Designing a minibinder against an archaeal THUMP domain-containing protein

The target is a THUMP domain-containing protein from Archaea, and the sequence here may be just one domain of it.

Target sequence: MYDFNMLVSFRRGDYWLAVGEIKRILKELEDETPIVKGTLAWGIIGVKTVLDPREVIREVRKQFIAEPMYLEHSIKWIPIDAWTASDIESMKEVLEELKETILPGEKRGMKVHKRRYTLHHSIEIIHELAELIDEKVDLENPDKIVRIDVLENNAGISVGPPS

Starting design, an 86-residue minibinder: SEYERSLRELIRYLAENRESIQEMSEEEQEEGYNEFMDKLKEMMRKMSKEEREEFYDRMDFIFDLLEDIFFDVDTIFLYFDDDDDD

Folding the sequences together gives this model.
């Protein structure tokens, strides 16, 4: 089972440069010993940091907006709150716990990224899990997004504000 | 705005040429992807910082589309009743 707390996509052909960039950025934020390594999904690096992933991502976004060349090799930095097996039942169990962070009246969206996964189509996953997240979906202006990244037998799940 | 129109045209191009792009060699796809990313960053460099903040969430959609085309990622959004995709 993966235990990364971030996934980072990277520019094609730049794997080792992206690894170096990620480590350099985390060192600047005072994590000198992150785990940074490839996943089985092409173009996706797994990261385990002692830092708060959302604080890291907020700072990375801030720096990229200030100077778009700040990220030369990495692209999207994605927080992961939990890992589970990629079957629907396992994902439902994790989502039942994580949905408690969505307050009543908050608008919500769901996004599924599926890589090297053939058990269920993404639309089937969304339909099955959406039944756990009742009411008021707003894909344009959600207050919270449930993000699911399926990498073959592992599903990384996060629930949080859009950015 | 001019950047919003340019971005929509770019999105349309990618969507209309998805199959053609996916049939390219790995090296051609890599070059095309990197060139596209360089163009997006150059567009952002011409914006003010405030304009880039407003533009950032639209770029997130573009990154999802690029992952779908170039990294073979099945991306899908939850569509209950709010989808106005025409």
């Amino acid at each position: 089972m993966y235990d990364f707390n971030m996934l980072v996509s990277f520019r094609r052909g730049d794997y080792w440069l992206a690894v170096g960039e990620i480590k350099r950025i985390l060192k600047e934020l005072e994590d000198e010993t992150p785990i940074v390594k490839g996943t089985l999904a092409w173009g996706i690096i797994g990261v385990k940091t002692v830092l708060d992933p959302r604080e890291v991502i907020r700072e990375v976004r801030k720096q990229f907006i200030a100077e778009p060349m700040y990220l030369e090799h990495s692209i999207k930095w994605i927080p992961i709150d939990a890992w589970t097996a990629s079957d629907i039942e396992s994902m439902k169990e994790v989502l039942e716990e994580l949905k408690e962070t969505i307050l009543p009246g908050e608008k919500r969206g769901m996004k599924v990224h599926k890589r090297r996964y053939t058990l269920h189509h993404s639309i089937e996953i969304i339909h099955e899990l959406a039944e756990l997240i009742d009411e008021k979906v707003d894909l344009e202006n959600p207050d919270k997004i449930v993000r699911i990244d399926v990498l073959e037998n592992n599903a990384g799940i996060s629930v949080g504000p859009p950015s | 705005s001019e950047y919003e129109r340019s971005l929509r045209e770019l999105i349309r191009y990618l969507a209309e040429n998805r199959e053609s792009i996916q049939e390219m060699s790995e090296e051609e796809q890599e070059e095309g992807y990197n060139e596209f990313m360089d163009k997006l960053k150059e567009m952002m460099r011409k914006m003010s910082k405030e304009e880039r903040e407003e533009f950032y969430d639209r770029m997130d959609f573009i990154f999802d589309l690029l992952e779908d085309i170039f990294f073979d990622v099945d991306t899908i959004f939850l569509y209950f009743d709010d989808d106005d995709d025409d």

The target's site spans helices, strands and loops, mixing basic residues (R11, R12, K76, K111, K114, R115) with nonpolar ones (F64, I65, P68, I75). The binder meets it with helices 2 and 3, then with a short strand that pairs with the target's strand around V112 and runs on into a loop. All structures and outcomes here are computed, and none has been measured. Each mutant is compared with the incumbent, the best design so far.

1. In terms of predicted binding, E67R makes the binder far inferior to the incumbent starting design. In binder helix 3, E67 hydrogen-bonds to target S9 and forms a salt bridge with target R115. The mutant cannot be placed reliably on the target, plausibly because reversing the charge turns attraction into repulsion. E67 stays.

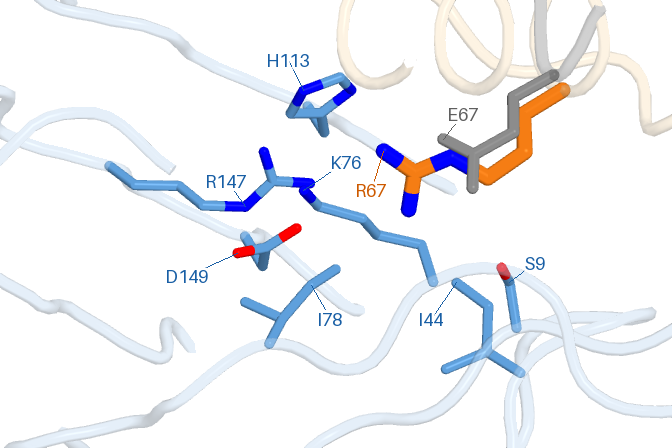
E67R among target S9, K76, H113 and R147, with the old side chain gray, the new one orange and target residues blue. Each close-up shows one of several predicted models, with close polar atoms joined by dashes; the discussion ignores those that don't recur across predictions.

2. The prediction for D64S+V73L+F77V is reduced affinity. Binder D64, in helix 3, pairs with target K76 and K111 and hydrogen-bonds to target H113. On the binder's strand, V73 rests against target H113 and R115, and F77 against target K111. The mutant has no dependable binding geometry and is dropped. Losing the acid is a reasonable suspect, but these changes are not tested separately.

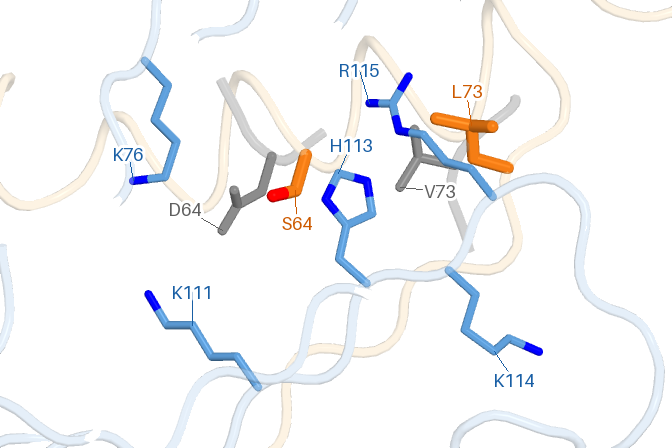
V73L and D64S with target K76, K111, H113, K114 and R115.

3. If E67A is applied, binding is expected to go down. Alanine cannot reproduce glutamate's bonds to target S9 and R115, and no convincing complex emerges. Since removing the charge hurts and reversing it hurts more, the acid itself probably contributes, and the incumbent keeps it.

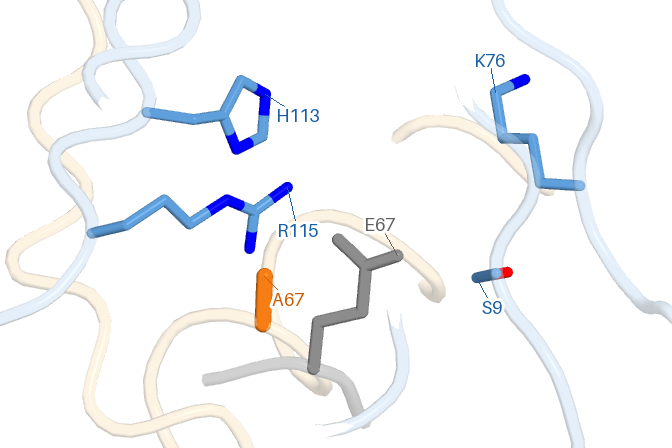
E67A with target S9, K76, H113 and R115.

4. Swap in D60K+D64L+D74P and the predicted binding ends up far weaker. In binder helix 3, D60 and D64 both pair with target K76 and K111, while the strand's D74 holds target K114 by a salt bridge and a backbone hydrogen bond. The mutant, whose placement is uncertain, loses these acids and gains a lysine, and proline lacks the backbone NH used in strand pairing. Any of these could matter, and the set is discarded.

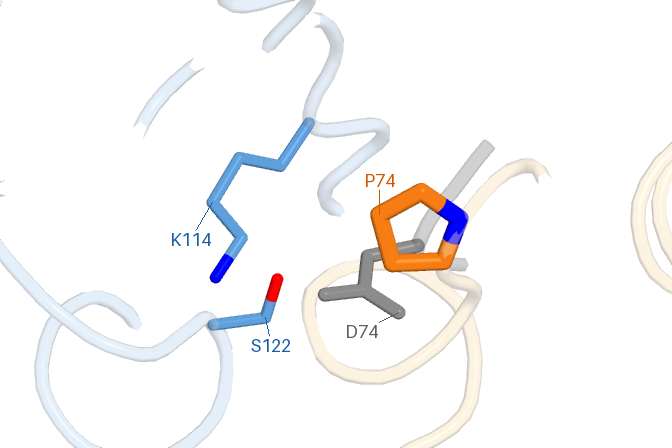
D74P, laid onto the earlier design's pose, beside target K114 and S122.

5. The F70E mutant is modelled as a weaker binder than the incumbent. F70, in binder helix 3, only grazes target R12, and the mutant offers no trustworthy structure to inspect. The contacts do not explain the loss, and F70 stays.

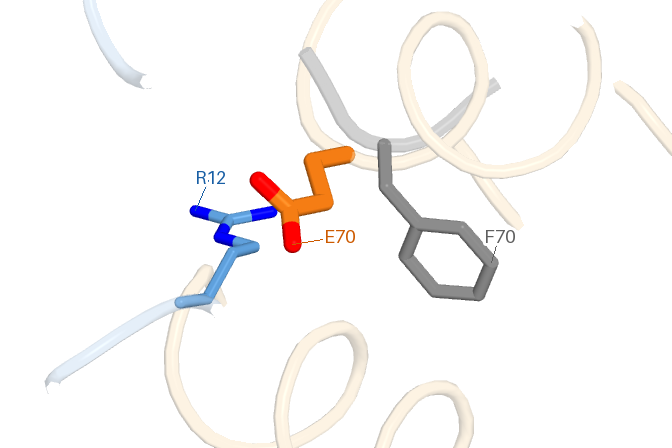
F70E, laid onto the earlier design's pose, beside target R12.

6. For predicted binding, I76N makes the binder superior to the incumbent, which it replaces. This strand residue keeps its backbone hydrogen bond to target V112 and its contact with target S122 and I123, but no longer reaches target I126. Elsewhere, binder M37 now meets target I75. Backbone pairing may matter more here than a greasy side chain, though that alone does not explain the gain.

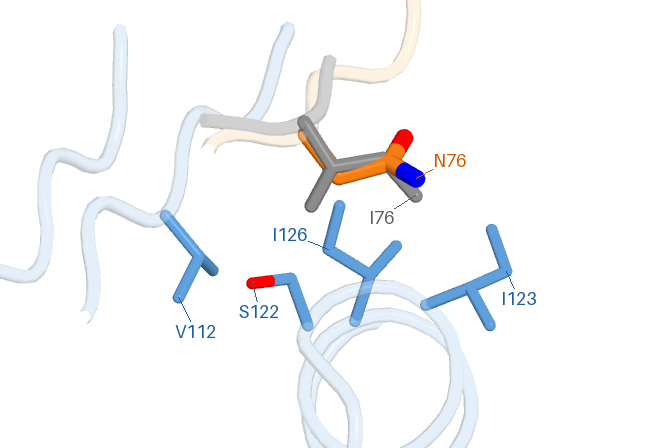
I76N with target V112, S122, I123 and I126.

7. The computed verdict on Y33R is lower affinity. In the incumbent, Y33 of helix 2 lies against target R11 and R12. Another arginine would probably be repelled there, and it gives up the aromatic ring as well. The mutant finds no reliable fit and is set aside.

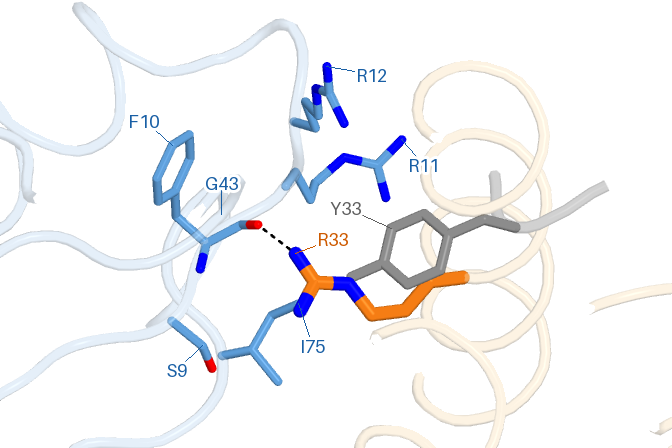
Y33R with target F10, R11, R12 and I75.

8. If Y33F is applied, binding is predicted to go up. Without its hydroxyl, the ring trades contact with target R11 and R12 for target I75. Binder D74 gains a hydrogen bond to the backbone of target S122, while binder E67, F70 and F71 lose links to target K76, R12 and G43, respectively. Taken with Y33R, this suggests that a nonpolar ring suits the position. The mutant becomes the incumbent.

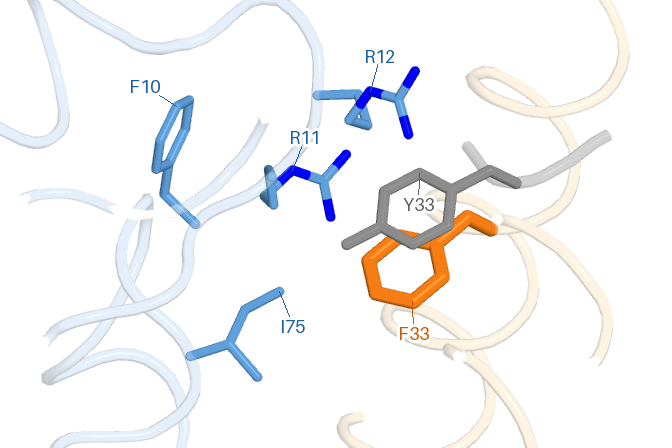
Y33F with target F10, R11, R12 and I75.

9. Swap in E30D+F55E+F77E and the binder comes out stronger in the prediction. D30, in binder helix 2, preserves the salt bridge to target R12; position 55, in helix 3, has no lasting target contact either way; and the strand's E77 still lies against target K111. Binder F33 picks up target R12 and binder F63 picks up target F64, while binder M59, D60 and D64 give up some interactions. Extra negative charge may suit this basic site, but no single change can be credited. All are carried forward.

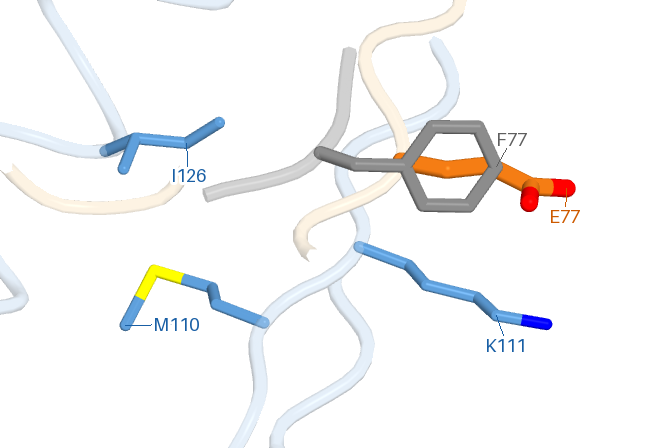
F77E with target M110, K111 and I126.

10. The F71L mutant is predicted to bind much like the incumbent. Leucine, in binder helix 3, keeps contact with target R12 but not G43. The binder shifts, its D60 regaining a salt bridge to target K111 as its F63 leaves target F64. These effects may cancel, and F71 is retained.

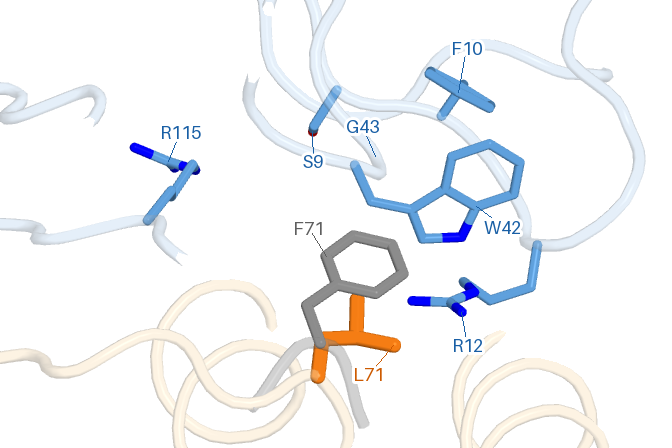
F71L with target R12, W42, G43 and R115.

11. In modelled binding, D81N leaves the binder on par with the incumbent. In the binder's trailing loop, aspartate has no consistent partner and asparagine merely brushes target L139. Little seems to depend on this charge, and the change is not kept.

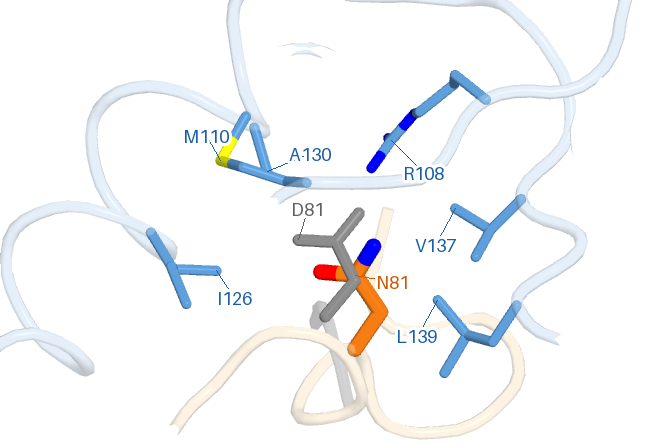
D81N with target R108, M110, V137 and L139.

12. F80Y is computed to be roughly neutral for affinity. This binder loop residue exchanges a glancing contact with target L139 for an equally faint one with target I126, so the added hydroxyl apparently finds little to do. The incumbent stands.

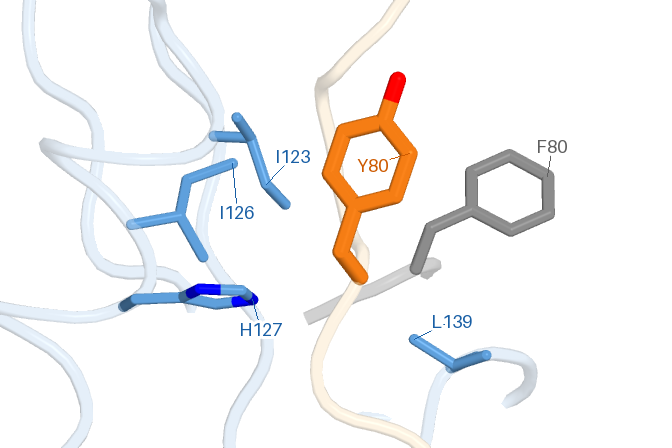
F80Y with target I123, I126, H127 and L139.

13. If M24L+K49P+D72G is applied, binding is expected to stay about flat. Binder loop position 24 has no regular target partner, position 49 in helix 3 skims target I65 either way, and loop position 72 loses a marginal contact with target K114. The binder shifts, gaining interactions such as a salt bridge from its E53 to target R61, and losing others at target F64, P68 and E72. The trade appears even, and nothing is adopted.

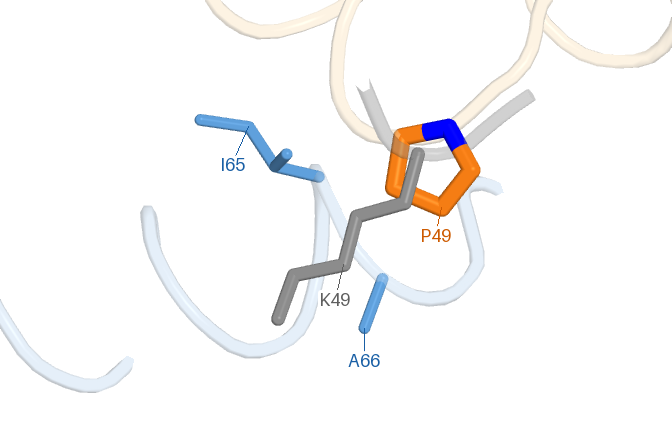
K49P with target I65 and A66.

14. Swap in L78D and predicted binding ends up about where the incumbent's is. In the incumbent, this loop leucine only just reaches target M110. Aspartate forms a salt bridge with target R108, pairs its backbone with target M110 and touches target I126. The richer contacts do not explain the flat result, so they are no guarantee of improvement. L78 stays.

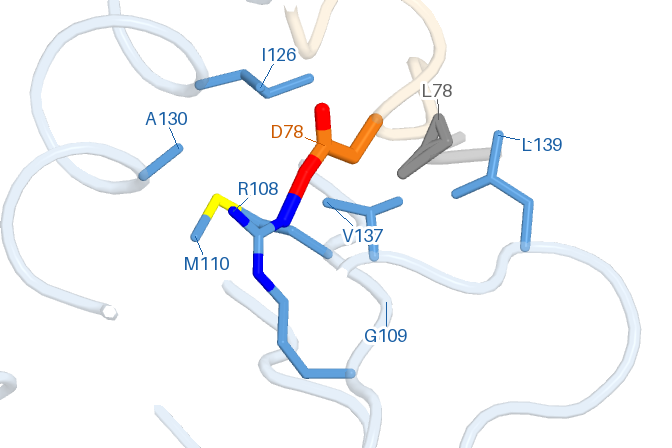
L78D with target R108, M110 and I126.

15. The R45M+F63T+T75S mutant is predicted to bind more strongly than the incumbent. In binder helix 2, M45 lies against target P68 as well as M69, a nonpolar patch that plausibly suits methionine. In helix 3, the smaller T63 keeps target K76 but releases target F64 and I75, and the strand's S75 stays on target H113. Binder E26 and N76 gain contact with target W42 and S122, respectively, while binder K41 loses its hydrogen bond to target E72 and binder D64 its salt bridge to target K111. The credit belongs to the whole set, which joins the incumbent.

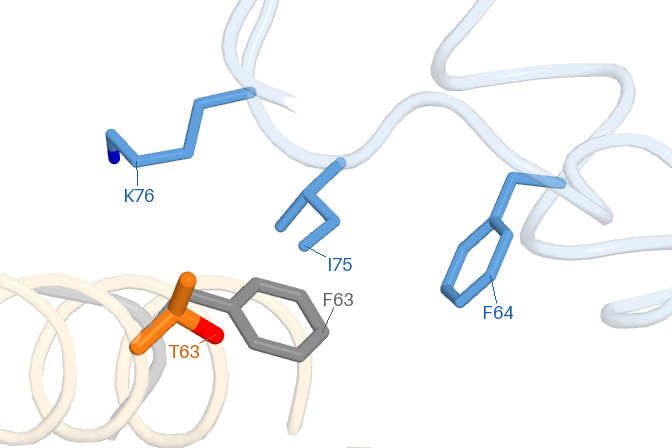
F63T with target F64, I75 and K76.

16. In predicted binding, F71L leaves the binder level with this new incumbent. Either side chain in helix 3 rests on target R12. Binder D64 regains a hydrogen bond to target H113, while binder E26 leaves target W42 and binder D74 loses a backbone hydrogen bond to target S122. As before, a ring seems unnecessary here, but the change is not adopted.

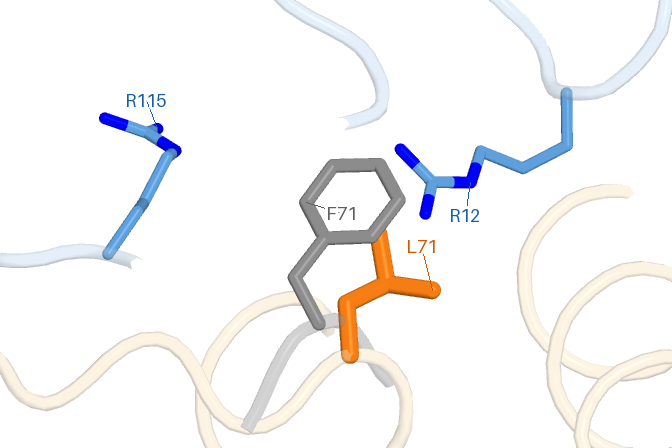
F71L with target R12 and R115.

The best design overall is mutant 15, which carries E30D+Y33F+R45M+F55E+F63T+T75S+I76N+F77E. It is predicted to bind far better than the start, with a confidently modelled interface.

Final sequence: SEYERSLRELIRYLAENRESIQEMSEEEQDEGFNEFMDKLKEMMMKMSKEEREEEYDRMDFITDLLEDIFFDVDSNELYFDDDDDD

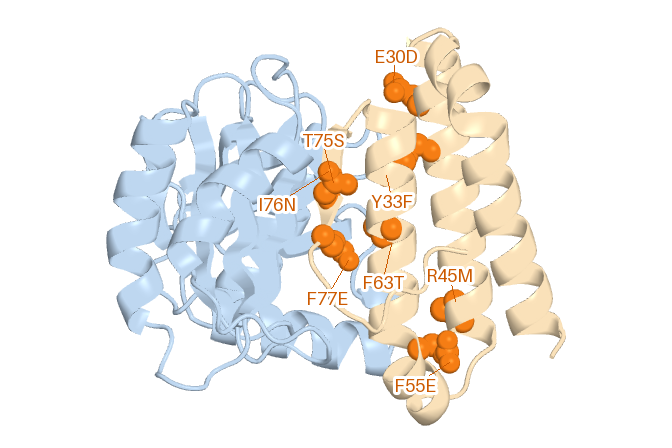
The whole final complex, with the target pale blue, the binder pale orange and side chains that differ from the start as orange spheres.

The predictions favor a binder that brings acids to this target's basic residues. The clearest case is binder E67, facing target S9 and R115. The final model also pairs binder D30 with target R12, binder D38 with target R11, binder D60 and D64 with target K76, binder D74 with target K114, and binder E77 with target K111, though none of these is tested alone.

They also favor phenylalanine at binder position 33, against target I75, and an extended backbone at binder positions 74, 76 and 78 that pairs with the target's strand, with asparagine preferred over isoleucine at 76. Binder M44, M45 and Y56 cover the nonpolar patch around target F64 and P68. Binder position 71 accepts phenylalanine or leucine, and 78, 80 and 81 tolerate the changes tried. The changes to avoid in the binder are arginine at 33 or 67, alanine at 67, glutamate at 70 and, on the evidence of combined changes only, stripping the acids from 60, 64 and 74 or putting proline in the pairing strand.